Student: The target is a CpXC domain-containing protein: MNTDSTSLHRSFTALRRRAQRPAQPVERCEMCSAVLASAHQHLLEPQSRRLVCSCDACSMLFPNQPNLKYRRIPRDARYLADFRLTDAQWDELSIPIDVAFLFFSSPENRVVALYPSPAGPTESLLDLAAWEQIVAANRPLQTMEPDVEALLVNRLASPTSETPAEFAYYLAPIDKCFHLVGLIRSHWSGMSGGPAVWTELQAFFVELKKKARCW

The starting minibinder is: MSERERLIILLRNFVNIISAFRRNRNRFAERLDRIFPRRGGEISEEQVEINVISFLLYLLGRFLRKVRR

Folding the sequences together gives this model.
């Protein structure tokens, strides 16, 4: 974002706030400073779970290997058409809403369950025995890459209400999961969430399923 | 699962949401907002606080509907 802020320095703070609203800042690769398109790759810093903006070239120079500070996040999600999860198993995960993502954290050496909230990604306490039973029933979870892939759970009700709930499950890149957190954080309104957040979530999952490989 | 166990889980999630608000405000949430910027402009800190409170009330409403059954 560029403004003619150099002409008036007396209200720098107010001018910065105004200048930031109409347009997004141009993102740059954090490794080489190249200007990035609005849709670009990310690396993950597993220790902090930070997303790092990256160009394609820099991402290729940082292979996803153990013990590296940055890991390359896969591009594609996998739709798990035959995923088995009962209501009782879901209840045992203690997640208070119908959307969450679960991944193995290598720095913490454990599975982590996060759900989106206006406060950002929020951890739910995960019962290891409950998780192990889910993994035993769903072999694709054994191929989940630590830190950079997650089981993304969508148990939201159908918007039409005319069809039975059709839950969906994905092995999703972790930056897609954090994008979902961003949607809830930026669109939540009132005690119902408001129509905007639910519309954005529906669009997110429609697009995710459209682009995901069937597994 | 008993109603008491469900209440304990709800209260733990409330604590976790408040903790996430404090932690993410200073570190992770600012980063997330930059990477996935909000359409329609910047959200104020006060509005985030209102949204967090509203979300807690949303969760309480879901819990109360289950308890009444």
């Amino acid at each position: 974002m560029n403004t003619d802020s150099t002409s008036l320095h007396r209200s720098f703070t107010a001018l910065r706030r105004r200048a930031q609203r109409p347009a997004q800042p141009v993102e740059r690769c954090e490794m080489c400073s190249a200007v990035l398109a609005s849709a670009h790759q990310h690396l993950l810093e597993p220790q902090s779970r930070r997303l790092v903006c990256s160009c394609d070239a820099c991402s290729m120079l940082f292979p996803n290997q153990p013990n590296l500070k940055y890991r390359r996040i896969p591009r594609d999600a996998r739709y798990l058409a035959d995923f088995r999860l009962t209501d009782a198993q879901w209840d045992e995960l203690s997640i208070p809403i119908d959307v969450a993502f679960l991944f193995f954290s290598s720095p913490e050496n454990r599975v982590v369950a996060l759900y989106p909230s206006p406060a950002g990604p929020t951890e739910s306490l995960l019962d290891l025995a409950a998780w192990e039973q889910i993994v035993a029933a769903n072999r694709p979870l054994q191929t989940m890459e630590p830190d950079v892939e997650a089981l993304l759970v969508n148990r939201l009700a159908s918007p039409t209400s005319e069809t039975p709930a059709e839950f969906a499950y994905y092995l999703a890149p972790i930056d897609k999961c954090f994008h979902l957190v961003g949607l809830i954080r930026s669109h939540w309104s009132g005690m119902s969430g408001g129509p905007a957040v639910w519309t954005e979530l529906q669009a997110f999952f429609v697009e995710l399923k459209k682009k995901a490989r069937c597994w | 699962m008993s109603e008491r166990e469900r209440l304990i889980i709800l209260l733990r999630n409330f604590v976790n949401i408040i903790s996430a608000f404090r932690r993410n405000r200073n570190r992770f949430a600012e980063r997330l907002d930059r990477i996935f910027p909000r359409r329609g402009g910047e959200i104020s800190e006060e509005q985030v606080e209102i949204n967090v409170i509203s979300f807690l009330l949303y969760l309480l409403g879901r819990f109360l509907r289950k308890v009444r059954r």

Tutor: Every structure and change in binding here is a computed prediction, with nothing measured in the lab.

Student: The first mutant combines I17F, F36K and F55H. Binder Ile17, in helix 1, touches target Tyr115 and Thr122; Phe36, in helix 2, touches target Leu51, Phe178 and His179; Phe55, in helix 3, touches target Ile97, Ser117, Pro118 and Trp188. What happens?

Tutor: The model finds it far less likely to bind and cannot place it reliably. Putting polar side chains on two largely hydrophobic patches is probably costly, though the edits can't be separated.

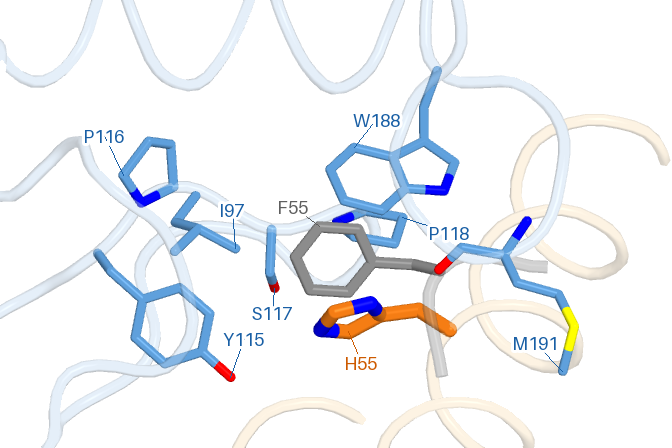
F55H near target Ile97, Pro118 and Trp188, with the old side chain gray, the new one orange and target residues blue. The close-ups each come from a single predicted structure, whose polar contacts are dashed; only those that persist from model to model count as bonds in the text.

Student: What about N13H with S54D? Binder Asn13 hydrogen-bonds to target Tyr115 and the Ser94 backbone, while Ser54 rests on target Gly190.

Tutor: Predicted binding hardly moves. His13 keeps both hydrogen bonds, which may explain the tolerance, and Asp54 adds contact with target Met191. The starting design stays the running best.

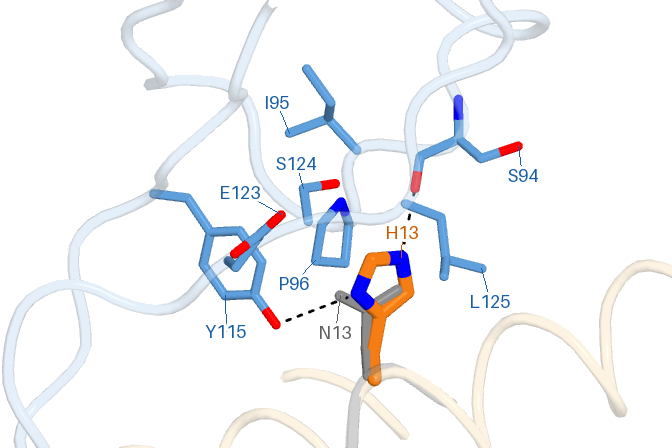
N13H among target Ser94, Pro96 and Tyr115.

Student: And R6K, I17F and F21Y, all in helix 1? Arg6 forms a salt bridge with target Asp91, Ile17 sits against target Tyr115 and Thr122, and Phe21 grazes target Ala119.

Tutor: Binding becomes less likely, by the model. Lys6 loses the bridge, and Phe17 and Tyr21 lean on target Ala119. Binder Asn13 and Asn16 lose hydrogen bonds to target Tyr115 and Glu123, so the added bulk may unseat the helix.

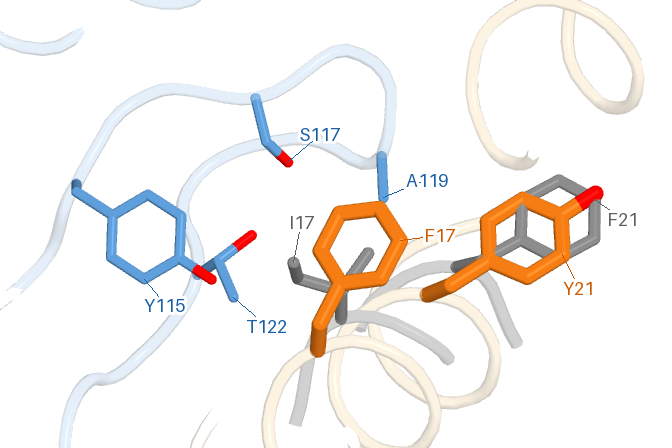
I17F and F21Y beside target Tyr115, Ala119 and Thr122.

Student: Suppose N13H comes with F28E? Binder Phe28, in a loop, lies against target Arg49, Pro121 and Phe178.

Tutor: The prediction is essentially unchanged. His13 again preserves the hydrogen bonds. Glu28 has no lasting contact, suggesting that the ring is dispensable.

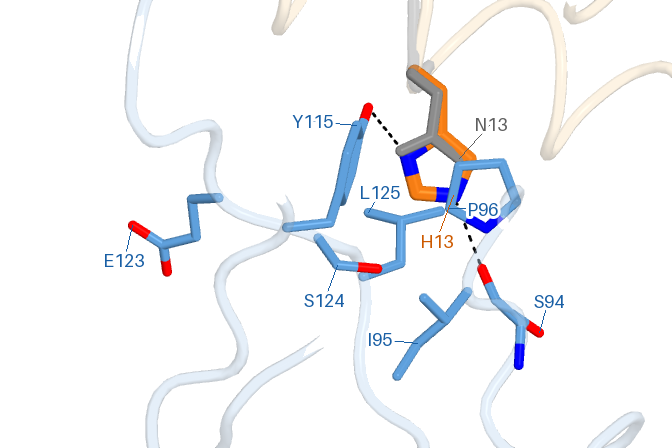
N13H near target Ser94, Tyr115 and Ser124.

Student: How about I17V, R31V and F55H? Besides the two packing residues, this replaces the binder's loop residue Arg31, which pairs with target Glu30 and hydrogen-bonds to the Leu51 backbone, close to positively charged Arg50.

Tutor: This mutant is much less likely to bind, by the model, with no dependable pose. Both mutants carrying His55 fare this way, which casts suspicion on it, though both also alter Ile17.

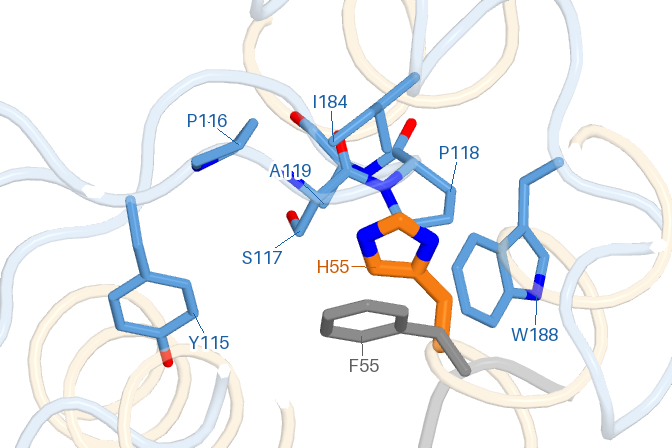
F55H near target Pro118 and Trp188, with the mutant laid onto the earlier pose.

Student: What do I9N and R31G do? Binder Ile9, in helix 1, rests on target Ser94, and Arg31 lies between opposite charges.

Tutor: They make the design more likely to bind, by the model, and it becomes the running best. Asn9 adds a hydrogen bond to target Ser94, while Gly31 gives up the arginine's contacts. A polar partner for the serine could help, as could relief from repulsion by target Arg50.

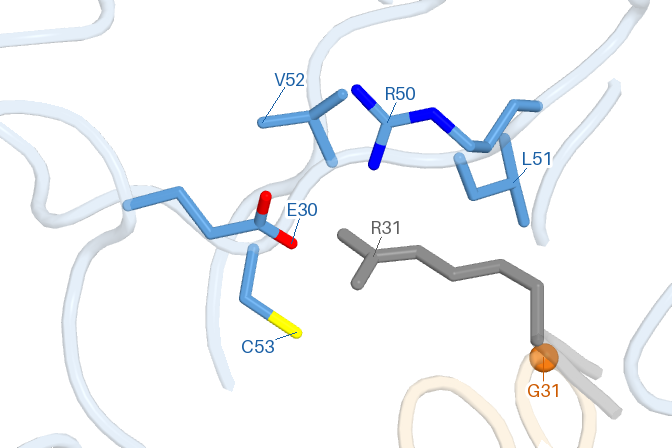
R31G beside target Glu30, Arg50 and Leu51.

Student: On that design, what about F21Y, E30D and F55L? Binder Phe21 brushes target Ala119, the binder's own Glu30 has no steady partner, and Phe55 lies across the patch around target Pro118.

Tutor: The modelled chance of binding falls. Leu55 holds target Pro118 and Trp188 but loses Ile97 and Ser117. The pose shifts, breaking the links to target Asp91 and Ser94. Leucine may be too small here.

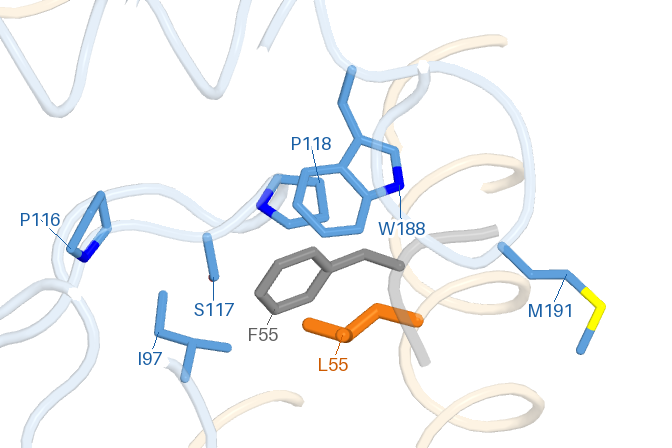
F55L among target Ile97, Pro118 and Trp188.

Student: And F28Y with V48F? Binder Phe28 now touches target Gly120, Pro121 and Arg185, and Val48, in helix 3, also touches Arg185.

Tutor: The model sees about the same chance of binding. Tyr28 makes no stable contact and Phe48 moves to target Ala119, so neither original contact seems essential.

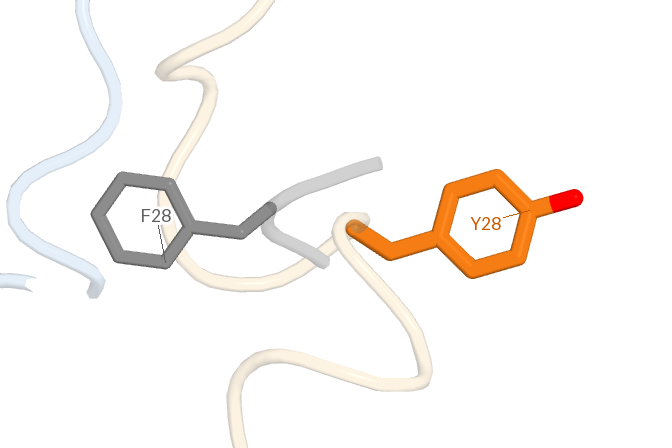
F28Y, with the old binder laid onto the new pose and no target residue close enough to draw.

Student: Take I17L, F28Q and R34K. Binder Ile17 and Phe28 pack as before; Arg34, in helix 2, pairs with target Glu30 and touches Cys53, near Arg50.

Tutor: Again, the prediction holds level. Lys34 preserves the salt bridge, Leu17 retains target Thr122 but not Tyr115, and Gln28 has no steady partner. Conserving charge at 34 and size at 17 may be enough.

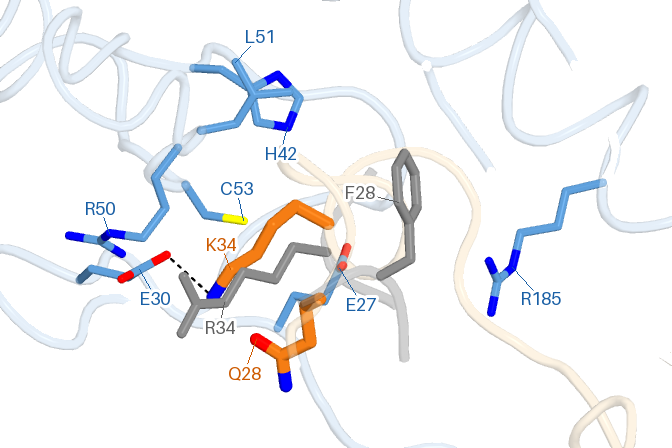
R34K and F28Q with target Glu30, Arg50, Cys53 and Arg185.

Student: What about R27E and R34I? The binder's loop residue Arg27 just reaches target Ser48, and Arg34 has that bridge to target Glu30.

Tutor: Binding is far less likely, by the model. Ile34 touches target Leu51 but cannot form the bridge, and binder Glu27 ends up near target Glu108 in a shifted pose. Both lost attraction and new repulsion could contribute.

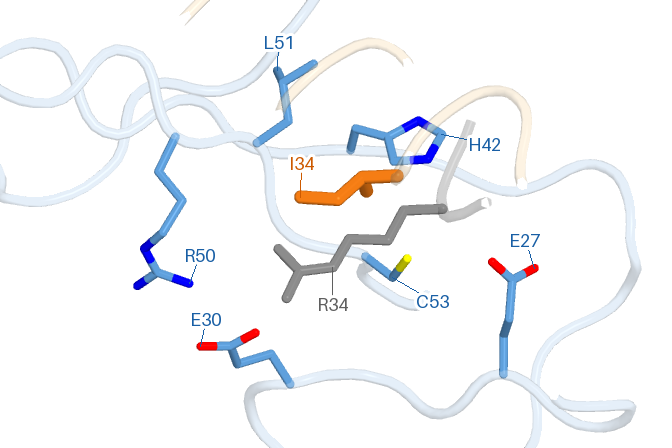
R34I near target Glu30, Arg50 and Leu51.

Student: How do F21I, F36Y and V48Y fare? Binder Phe21 skims target Ala119, Phe36 now lies along target His179, Gly182, Leu183, Ser186 and His187, and Val48 meets target Arg185.

Tutor: The model rates this one less likely to bind. Ile21 still only skims, and Tyr48 hydrogen-bonds to the target's Ala119 backbone. Tyr36 scarcely reaches target Phe178 and Gly182, and binder Ile17 loses its packing. Those losses plausibly outweigh the new bond.

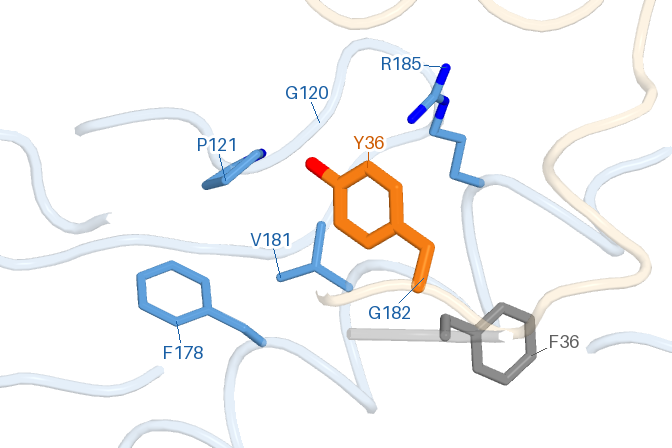
F36Y near target Phe178, Gly182 and Arg185, with the old binder laid onto the new pose.

Student: And R12Q, F28E and P37V? Binder Arg12 grazes target Leu125, Phe28 sits by target Pro121, and Pro37, in helix 2, has no steady contact.

Tutor: The predicted likelihood of binding rises, making this the running best. Gln12 settles on target Leu125, while Glu28 and Val37 hold no contacts. Binder Leu32 gains target Phe178, and Arg38 pairs with target Glu27. Removing proline may let helix 2 sit better, but no edit is isolated.

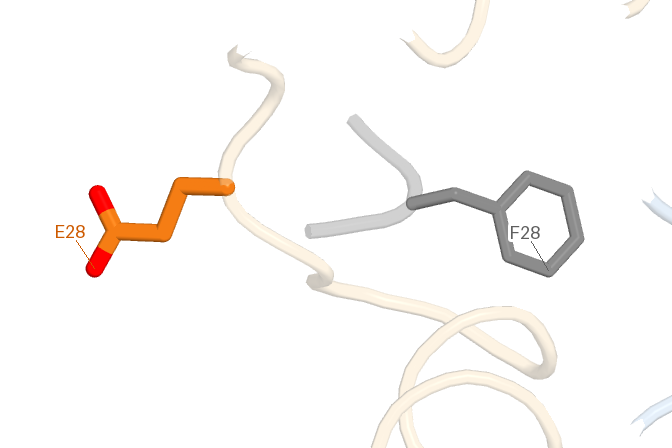
F28E, with the old binder laid onto the new pose and no target residue near enough to show.

Student: From there, what about G31R and S54D? Binder Gly31 lightly touches target Arg49, Arg50 and Leu51, and Ser54 rests on target Gly190.

Tutor: That leaves it less likely to bind, by the model. Asp54 adds target Met191. Arg31 regains target Glu30, again beside Arg50, while binder Arg34 switches from Glu30 to target Glu27 and Arg38 loses its bridge. The arginines seem to compete for partners.

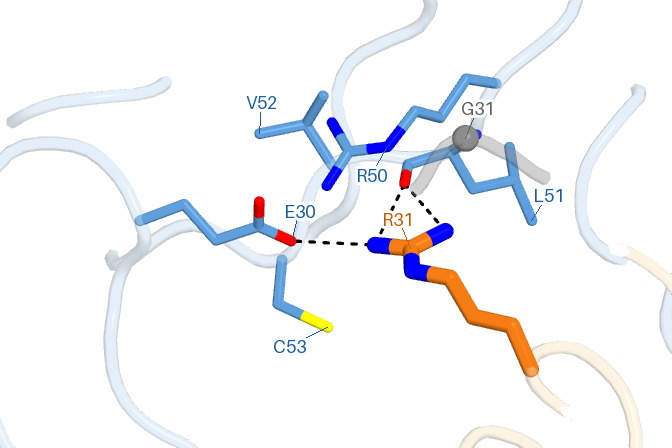
G31R by target Glu30, Arg50 and Leu51, with the old binder laid onto the new pose.

Student: And G31R with N9I, replacing the binder asparagine that hydrogen-bonds to target Ser94?

Tutor: By the model, binding is less likely here too. Ile9 only packs on the serine, and binder Arg38 again loses its bridge. Arg31 is common to both setbacks, which points to it as a liability without proving it.

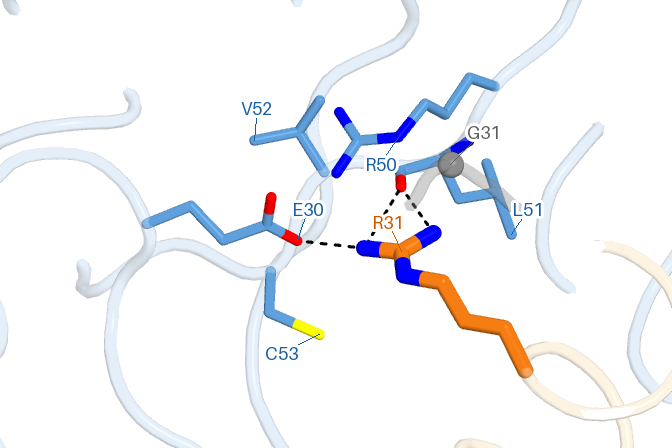
G31R facing target Glu30 and Arg50, with the old binder overlaid on the new pose.

Student: What of N13Q, A20Y and G41H? Binder Asn13 bonds to target Ser94 and Tyr115, Ala20 in helix 1 brushes target Ala119, Pro121 and Thr122, and the loop residue Gly41 has no steady partner.

Tutor: The model gives it a lower chance of binding. Gln13 keeps its bonds and adds target Ser124, Tyr20 packs on target Ala119 through Pro121, and His41 stays free. Some packing by binder Asn9, Arg38 and Ile43 disappears, but the contacts don't clearly explain the drop.

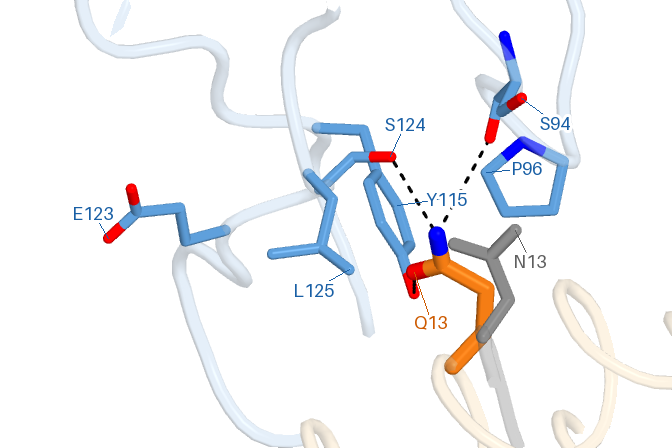
N13Q among target Ser94, Tyr115 and Ser124.

Student: What about L57Q and L59E, in helix 3? Binder Leu57 touches target Met191, and Leu59 touches target Pro96.

Tutor: The mutant is far less likely to bind, by the model. Both new side chains keep those neighbors, but binder Asn13 loses target Pro96 and Tyr115. Polar groups, especially a charged one, probably suit these nonpolar partners poorly.

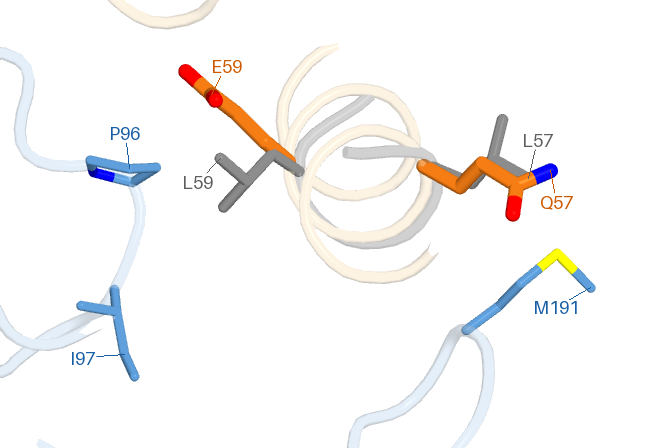
L59E and L57Q beside target Pro96, Ile97 and Met191.

Student: Which design is best overall?

Tutor: The one carrying I9N, R12Q, F28E, R31G and P37V. It is more likely to bind than the start, by the model, and its interface is confidently predicted: MSERERLINLLQNFVNIISAFRRNRNREAEGLDRIFVRRGGEISEEQVEINVISFLLYLLGRFLRKVRR

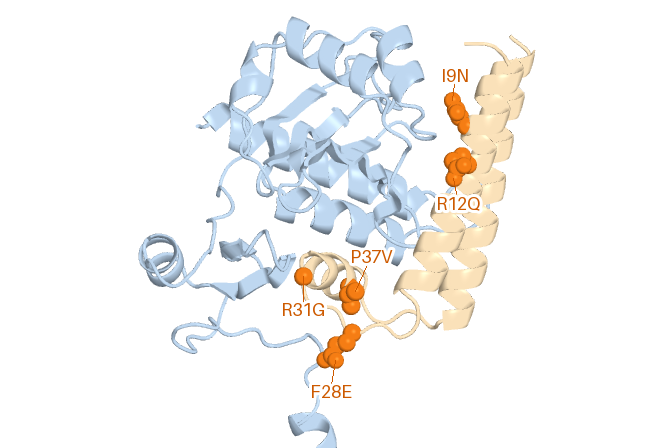
The final complex, with the target pale blue, the binder pale orange and side chains that differ from the start as orange spheres.

Student: So what does this target want from a binder?

Tutor: The predictions favor a hydrophobic helix 3: Phe55 on target Ile97, Pro118 and Trp188, with Leu57 and Tyr58 on target Met191 and Leu59 on target Pro96. In helix 1, they favor hydrogen-bonding side chains at 9 and 13, facing target Ser94 and Tyr115, and a medium aliphatic one at 17. In helix 2, Leu32, Ile35 and Phe36 cover target Phe178. Binder Arg6, Arg34, Arg38 and Arg62 pair with target Asp91, Glu30, Glu27 and Asp98, respectively, and lysine is tolerated at 34. Position 28 accepts varied side chains.

Most edits come in groups, so the cautions are inferences: avoid polar replacements at 36, 55, 57 and 59, added bulk at 17 and 20, losing the positive charge at 34, and arginine at 31, beside the target's Arg50.